Nanobody variants against a DUF1934 domain-containing protein

The site on this DUF1934 domain-containing protein from Eubacteriales poses a problem of mixed chemistry. It is built mostly from strands, where methionines, leucines, isoleucines and tyrosines lie among polar and charged side chains. A binder has to cover the greasy surface while leaving the polar groups either a partner or access to water.

Target sequence: MQNLKLKLVTSQQYEEHDNVDEMIIEGVVAERNGSSYITFKQVDPHYNVTINNLVKIKNGIVSIKRSGALESTMIFDVEKPYATHYETPYGKLNIYVTTHEIESEISEKDVNLKIKYEMMMQGKKISDNIYCIERVK

Starting nanobody sequence: QVQLQESGGGLVQPGGSLRLSCAASGFIGKDSILSWVRQAPGEGREWVSSILVFEDEQYYADSVKGRFTIARDNVKNTLYLLMDSLKSDDTAVYYCARHHIPTFLVSWGQGTQVTVSS

Computed backbone of the complex, before any changes:
């Protein structure tokens, strides 16, 4: 297992606006029993908040578990939409994730993960999304 | 990403009113929940109010219903909390927050102090 400097890029495409965010992260990459794992922390130094991320890739399915200041799990499968919910103090919001594309190349020397998906809430499309992790060389 | 900054806090007498502002930098789309959260000394953070931007629906904690009003100004990209009939129990640091649903990331403001004291 090796610490790697990685770049996390997320983008959202809305009807009248696009957003792109980039973040440099320190990731640990591992392979085990046919699964690939990427672990990293997202830290907001302004608010001293940490979110732990565990990305698992197996059989073309990606899961992203977040823990710490935020708790969530998302599953990306091009064959099957994933239904989940977002917890709020006033109830649960139903969320559907439809995955359009997953590209992954994970090894000790190189990391390239790209997920294209759409998110729906309450039966309506919110945004088209891209989630990328790549190595900073 | 979105950066948030609160203002409008201060010292006020019981029964008084105050308006908090939260200026946002960056785009806030329908995939966001905007919230006010407060933290009294020695306590955990307590949810106060939210707007679900997608449906423009407002929600309030039972402790503030009928006294507080959350509002949003899209042109100024600013979230407000109008606080009426303030009580000593409302003394806290008030934070605004933006929950970005697609990424599950939360952006927080720095907080503004509200002190209700006679």
């Amino acid at each position: 297992m090796q610490n790697l400097k990685l770049k996390l890029v997320t983008s959202q495409q809305y009807e009248e606006h696009d957003n792109v965010d980039e973040m440099i992260i320190e990731g640990v990459v591992a392979e085990r029993n046919g699964s690939s794992y990427i672990t990293f922390k997202q830290v907001d130094p302004h608010y001293n908040v940490t979110i732990n991320n565990l990305v698992k890739i197996k059989n073309g399915i990606v899961s992203i578990k977040r823990s710490g200041a935020l708790e969530s799990t998302m599953i990306f499968d091009v064959e099957k939409p994933y239904a989940t919910h977002y917890e709020t103090p006033y109830g649960k919001l139903n969320i559907y994730v439809t995955t359009h594309e997953i590209e992954s190349e994970i090894s000790e020397k190189d990391v390239n993960l790209k997920i294209k998906y759409e998110m729906m809430m309450q039966g309506k499309k919110i945004s088209d999304n891209i989630y990328c992790i790549e190595r900073v060389k | 990403q979105v950066q948030l900054q609160e203002s409008g806090g201060g010292l006020v007498q019981p029964g008084g009113s105050l308006r908090l502002s939260c200026a946002a930098s960056g785009f806030i789309g329908k995939d966001s929940i905007l919230s006010w959260v407060r933290q009294a000394p020695g306590e955990g953070r307590e949810w106060v109010s939210s707007i679900l931007v997608f449906e423009d629906e407002q929600y309030y904690a039972d402790s503030v219903k009928g006294r507080f009003t959350i509002a949003r100004d899209n042109v100024k990209n600013t979230l407000y909390l109008l606080m009426d009939s303030l009580k000593s129990d409302d003394t806290a640091v008030y934070y605004c927050a933006r929950h970005h649903i697609p990424t599950f990331l939360v952006s927080w403001g720095q907080g503004t102090q509200v002190t209700v004291s006679s």

Every structure here is predicted, and every outcome comes from comparing computed interfaces rather than from measurement. Residues are numbered sequentially along each chain, not by an antibody scheme. Each round makes one edit to the current lead, which at first is the starting nanobody.

The first round puts serine in place of Ile101, a CDR3 residue that rests against the target's Ile95, Met119 and Met121. For the binder carrying serine, the predicted association is disfavored relative to the current lead. No reliable pose emerges, so the new contacts are unknown, but a small polar side chain probably covers this nonpolar patch poorly. Isoleucine stays.

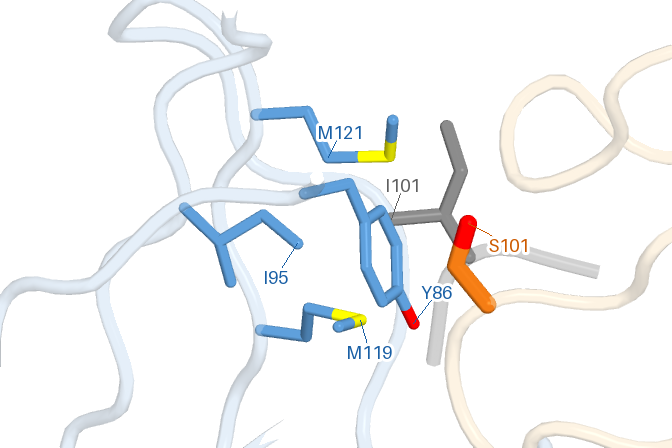
Serine (orange) in place of the binder's Ile101 (gray), with the target's Tyr86, Ile95, Met119 and Met121 in blue. Here and below, any dashes link polar atoms that lie close in one sampled model; the description keeps to bonds found in a majority of the models.

Next comes histidine in place of CDR3's Pro102, which lies against target Met119 and makes a backbone hydrogen bond to target Tyr117. The model suggests that this leaves affinity about where it was. Histidine touches the target's Met74, Tyr117 and Met119 and also hydrogen-bonds to Tyr117. The pose shifts, with gains and losses elsewhere that may cancel, and the edit is not kept.

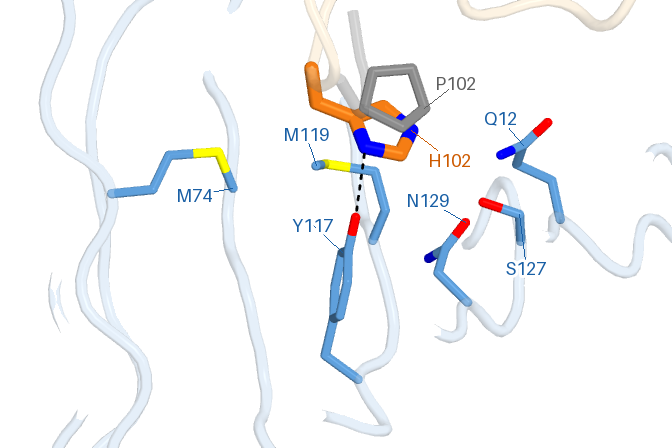
Histidine in place of the binder's Pro102, with target Met74, Tyr117 and Met119.

Phenylalanine in place of Ile101 changes the side chain that meets the target's Ile95, Met119 and Met121. In terms of predicted binding, it is neither a gain nor a loss. On the target, the ring keeps Ile95 and Met121, gives up Met119 and reaches Tyr86 and Leu93. The patch seems to accept a larger hydrocarbon without rewarding it, and the current lead stands.

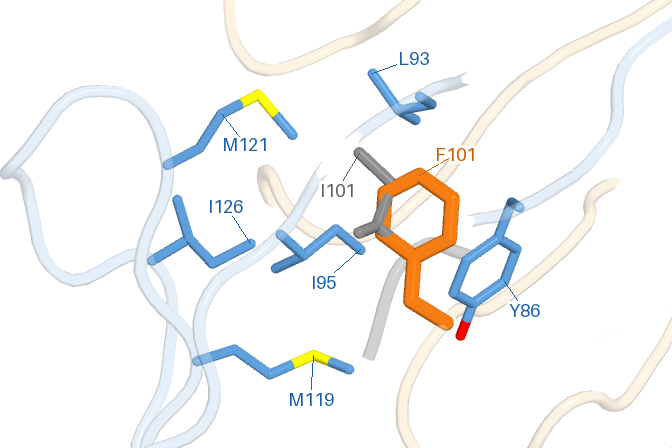
Phenylalanine in place of the binder's Ile101, with target Tyr86, Leu93, Ile95 and Met121.

The following round sets histidine in place of Ile101, over the same isoleucine and methionines of the target. Compared with the current lead, it produces looser modelled binding and is dropped. Histidine touches target Tyr86, Leu93, Met119 and Met121 but not Ile95, while the binder's Ile33 and His99 come away from Tyr86. Since phenylalanine is tolerated, the likely fault is the polarity of this ring rather than its size.

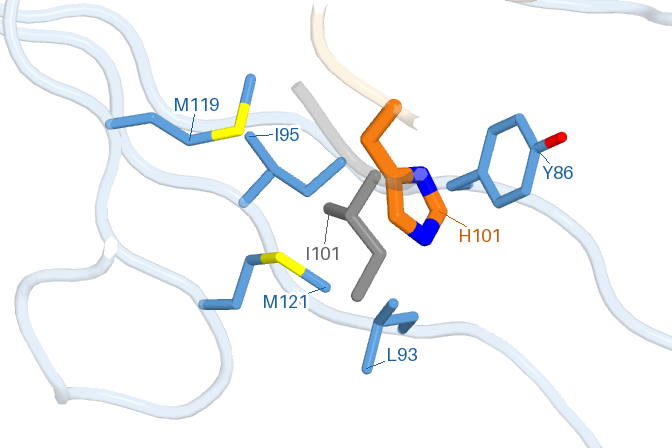
Histidine in place of the binder's Ile101, with target Tyr86, Leu93, Met119 and Met121.

Leucine in place of His100 alters a CDR3 residue that leans on target Gln12 and hydrogen-bonds to target Tyr14. With leucine, the predicted complex seems just as tightly bound. The Gln12 contact survives and the hydrogen bond goes, while binder Phe27 gains a backbone hydrogen bond to target Asn19. The lost bond may be worth little, or may be offset. Histidine is retained.

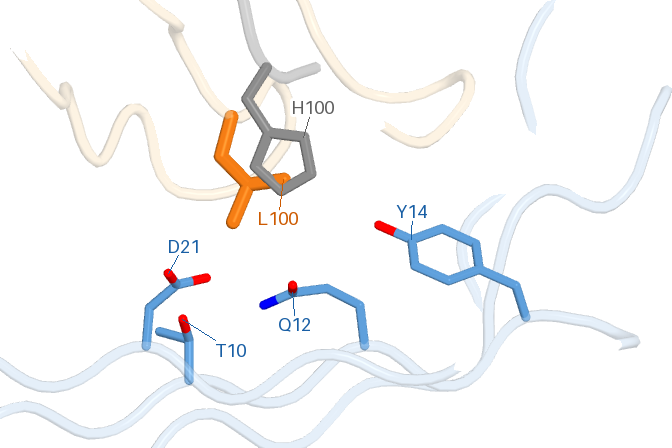
Leucine in place of the binder's His100, with target Gln12 and Tyr14.

Isoleucine in place of His100 replaces the same partner of target Gln12 and Tyr14. For this binder, the computed association is on par with the current lead. Isoleucine touches target Gln12 and Asp21 in a shifted pose, again without the bond to Tyr14, which supports the idea that this bond is dispensable. The edit is not carried forward.

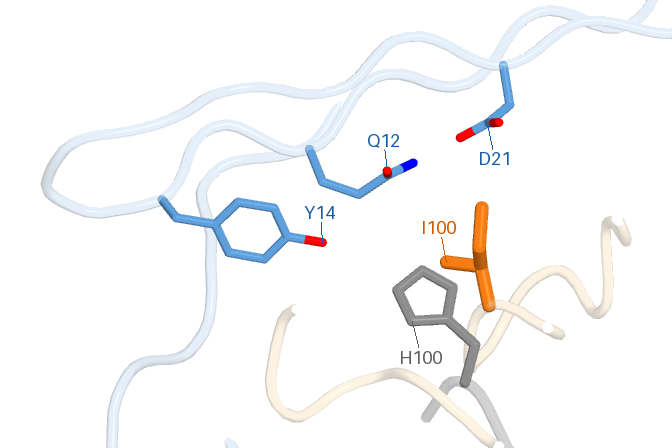
Isoleucine in place of the binder's His100, with target Gln12, Tyr14 and Asp21.

Another round places tyrosine where Pro102 meets target Met119 and, through the backbone, target Tyr117. The model suggests that affinity ends up lower than before, so proline stays. Tyrosine spreads over the target's Gln12, Met74, Tyr117, Met119 and Asn129, and the backbone bond moves to target Arg66. Meanwhile binder Ile101 loses Met119. A ring larger than histidine's may win its contacts at the expense of its neighbors.

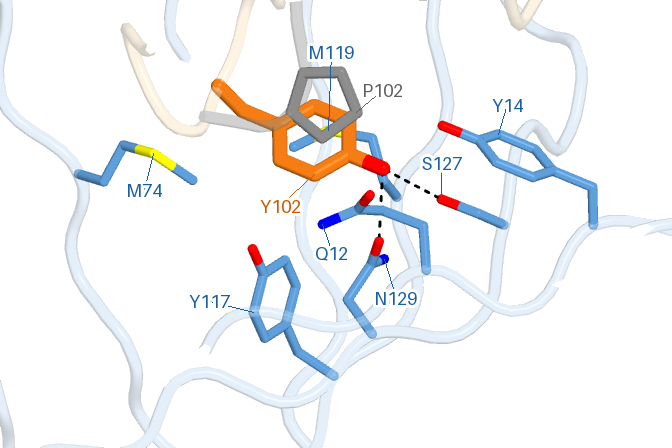
Tyrosine in place of the binder's Pro102, with target Gln12, Met74, Tyr117, Met119 and Asn129.

Tyrosine in place of Ile101 returns to the contact with target Ile95, Met119 and Met121. For predicted binding, this is a step backward from the current lead. Tyrosine leaves those residues and lies against target Tyr86 and Leu93. It differs from phenylalanine only by a hydroxyl, so the patch probably resists burying a polar group, in line with serine and histidine. The edit is set aside.

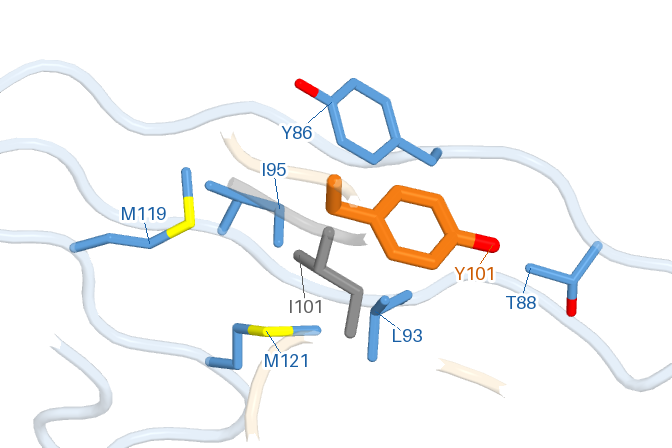
Tyrosine in place of the binder's Ile101, with target Tyr86, Leu93, Ile95, Met119 and Met121.

In CDR2, valine goes in place of Phe54, whose ring rests on target Met121. Compared with the current lead, valine produces tighter predicted binding. It keeps Met121 and adds target Gln122 and Lys124. Binder Glu55 also reaches Gln122, and binder Pro102 gains contact with target Gln12 and a backbone bond to target Arg66, though binder His99 loses target Tyr86. The smaller side chain plausibly lets the loop settle closer. Val54 becomes part of the current lead.

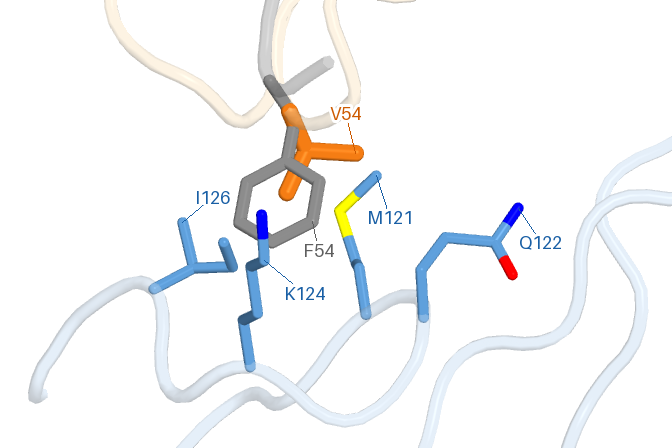
Valine in place of the binder's Phe54, with target Met121, Gln122, Lys124 and Ile126.

In CDR1, glycine in place of Lys30 removes a side chain that lies along target Ile126. With glycine, the modelled complex seems no more or less tightly bound. Glycine only grazes the target's Met121 and Ile126, which suggests that the lysine's packing adds little. The current lead keeps Lys30.

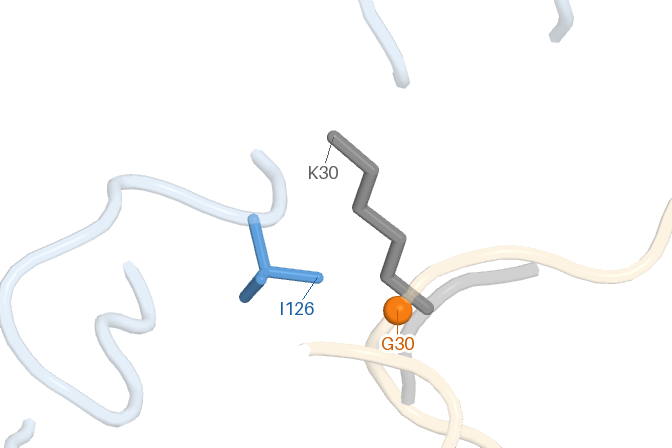
Glycine in place of the binder's Lys30, with target Ile126.

Phenylalanine in place of His99 edits a CDR3 residue that now touches only Leu70 on the target. For the binder carrying it, the predicted association is favored over the current lead. The new ring spans target Leu70 and Tyr86. Binder Ser107 gains target Tyr47, while binder Ile33 loses Tyr86. A nonpolar ring likely suits a leucine and a tyrosine better than imidazole does. Phe99 is carried forward alongside Val54.

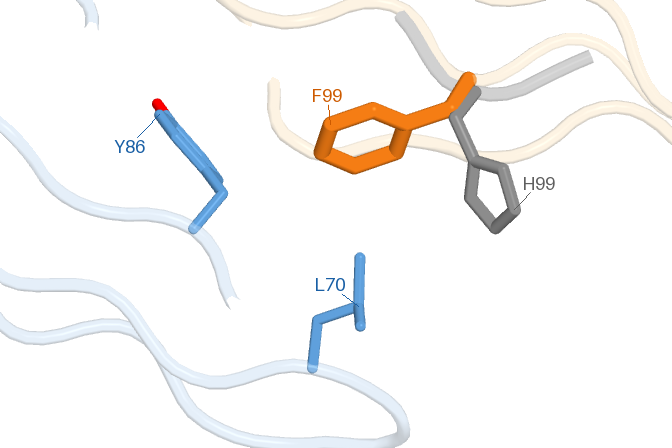
Phenylalanine in place of the binder's His99, with target Leu70 and Tyr86.

Asparagine in place of Phe104 removes a CDR3 ring that sits among the target's Ile51, Arg66, Leu70, Glu71, Ser72 and Tyr86. The model suggests that affinity is essentially unchanged. Asparagine keeps the Arg66 contact and hydrogen-bonds to the backbone of Leu70. That bond may make up for the lost packing, or the ring may contribute less than its many neighbors imply. Phenylalanine stays.

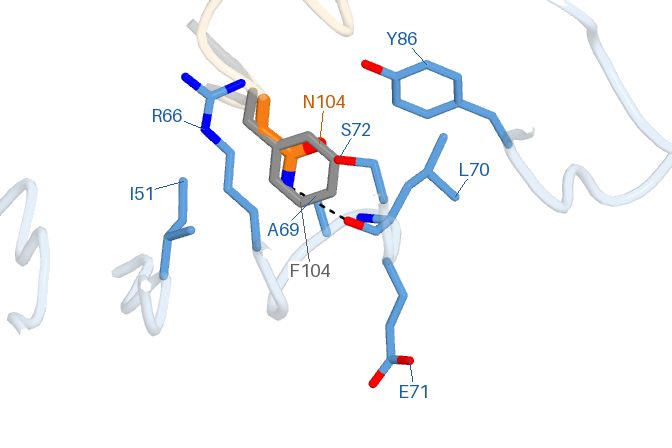
Asparagine in place of the binder's Phe104, with target Ile51, Arg66, Leu70 and Tyr86.

Isoleucine in place of Lys30 revisits the CDR1 contact with target Ile126. In terms of expected binding, it falls behind the current lead and is not kept. Isoleucine touches target Lys124 and Ile126, and binder Val54 loses those same residues. As glycine is tolerated here, the cause is probably not the missing charge. The branched side chain may instead compete with CDR2 for space.

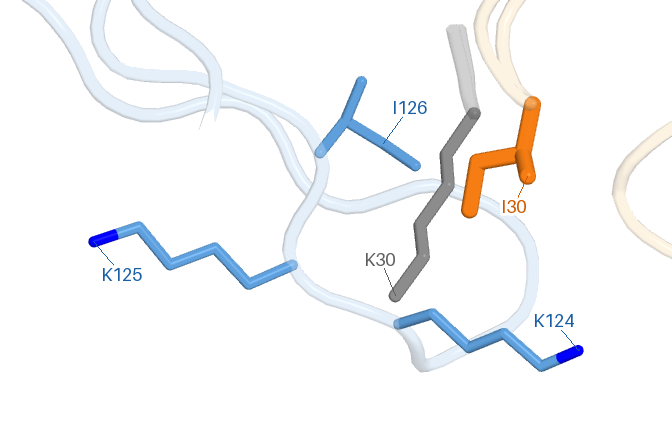
Isoleucine in place of the binder's Lys30, with target Lys124, Lys125 and Ile126.

Phenylalanine in place of Asp31 changes a CDR1 residue that hydrogen-bonds to target Tyr14 and Ser127 and sits against Tyr14 and target Ile126. Compared with the current lead, it produces far looser predicted binding. The ring lies on the target's Met121, Lys125 and Ile126, the hydrogen bonds vanish and the pose shifts, with binder Val54 losing target Met121 and Lys124. Lost polar anchoring and added bulk may both contribute. Aspartate stays.

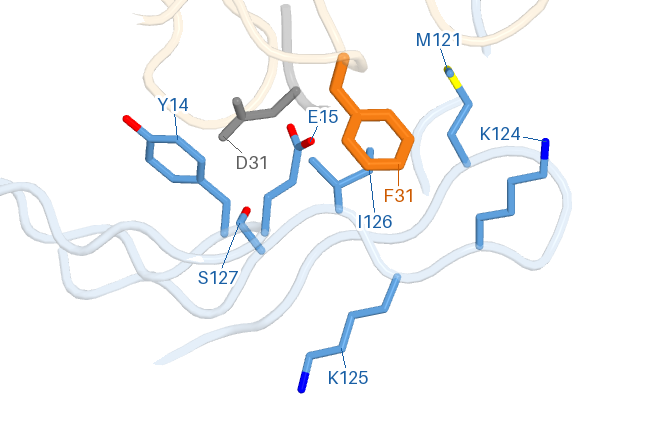
Phenylalanine in place of the binder's Asp31, with target Tyr14, Met121, Lys125, Ile126 and Ser127.

Tyrosine in place of Phe104 adds a hydroxyl to the ring that meets target Ile51, Arg66, Leu70, Glu71, Ser72 and Tyr86. With tyrosine, the predicted complex seems more loosely bound, and the edit is dropped. The ring keeps most of its neighbors and adds hydrogen bonds to Ser72 and the Leu70 backbone, so local contacts do not explain the result. The cost may lie farther away, where binder Val54 loses target Lys124 and Ile126.

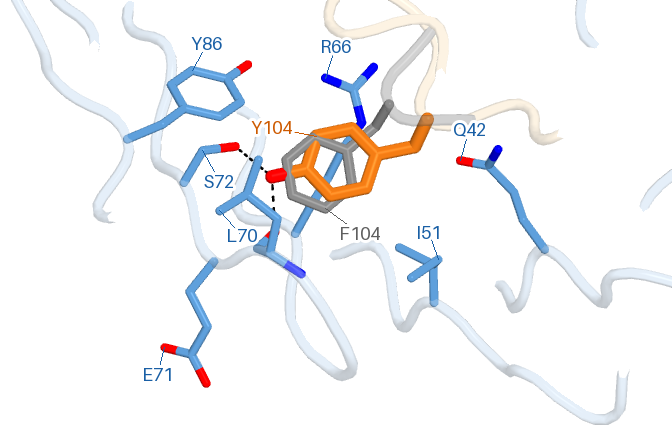
Tyrosine in place of the binder's Phe104, with target Ile51, Arg66, Leu70, Ser72 and Tyr86.

The best design of the series carries valine in place of Phe54 and phenylalanine in place of His99. Its predicted binding is far better than that of the starting nanobody, and its interface is modelled with moderate confidence.

Final sequence: QVQLQESGGGLVQPGGSLRLSCAASGFIGKDSILSWVRQAPGEGREWVSSILVVEDEQYYADSVKGRFTIARDNVKNTLYLLMDSLKSDDTAVYYCARFHIPTFLVSWGQGTQVTVSS

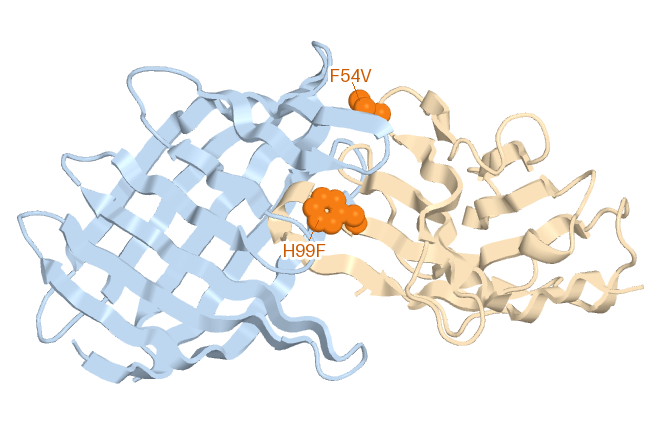
The whole final complex, with the target pale blue, the binder pale orange and the binder's Val54 and Phe99 side chains as orange spheres.

The predictions favor a binder whose CDR3 lays nonpolar side chains over the target's Leu70, Tyr86, Ile95 and Met119. That means phenylalanine rather than histidine at binder position 99, and isoleucine or phenylalanine at 101. In CDR2 they favor compact valine over phenylalanine at 54, beside target Met121, Lys124 and Ile126. In CDR1 they favor keeping Asp31, bonded to target Tyr14 and Ser127. The binder's Trp47, Ser50 and Tyr59 also gather around target Tyr90, though no edit tests their worth.

Other binder positions look more permissive: 100 accepts leucine or isoleucine, 102 histidine, 30 glycine and 104 asparagine, each tried alone and none with a predicted gain. The predictions disfavor polar groups at 101, tyrosine at 102 or 104, isoleucine at 30 and, most strongly, phenylalanine at 31. Extra contacts at an edited residue are a poor guide on this target, since they often come with losses elsewhere in the interface.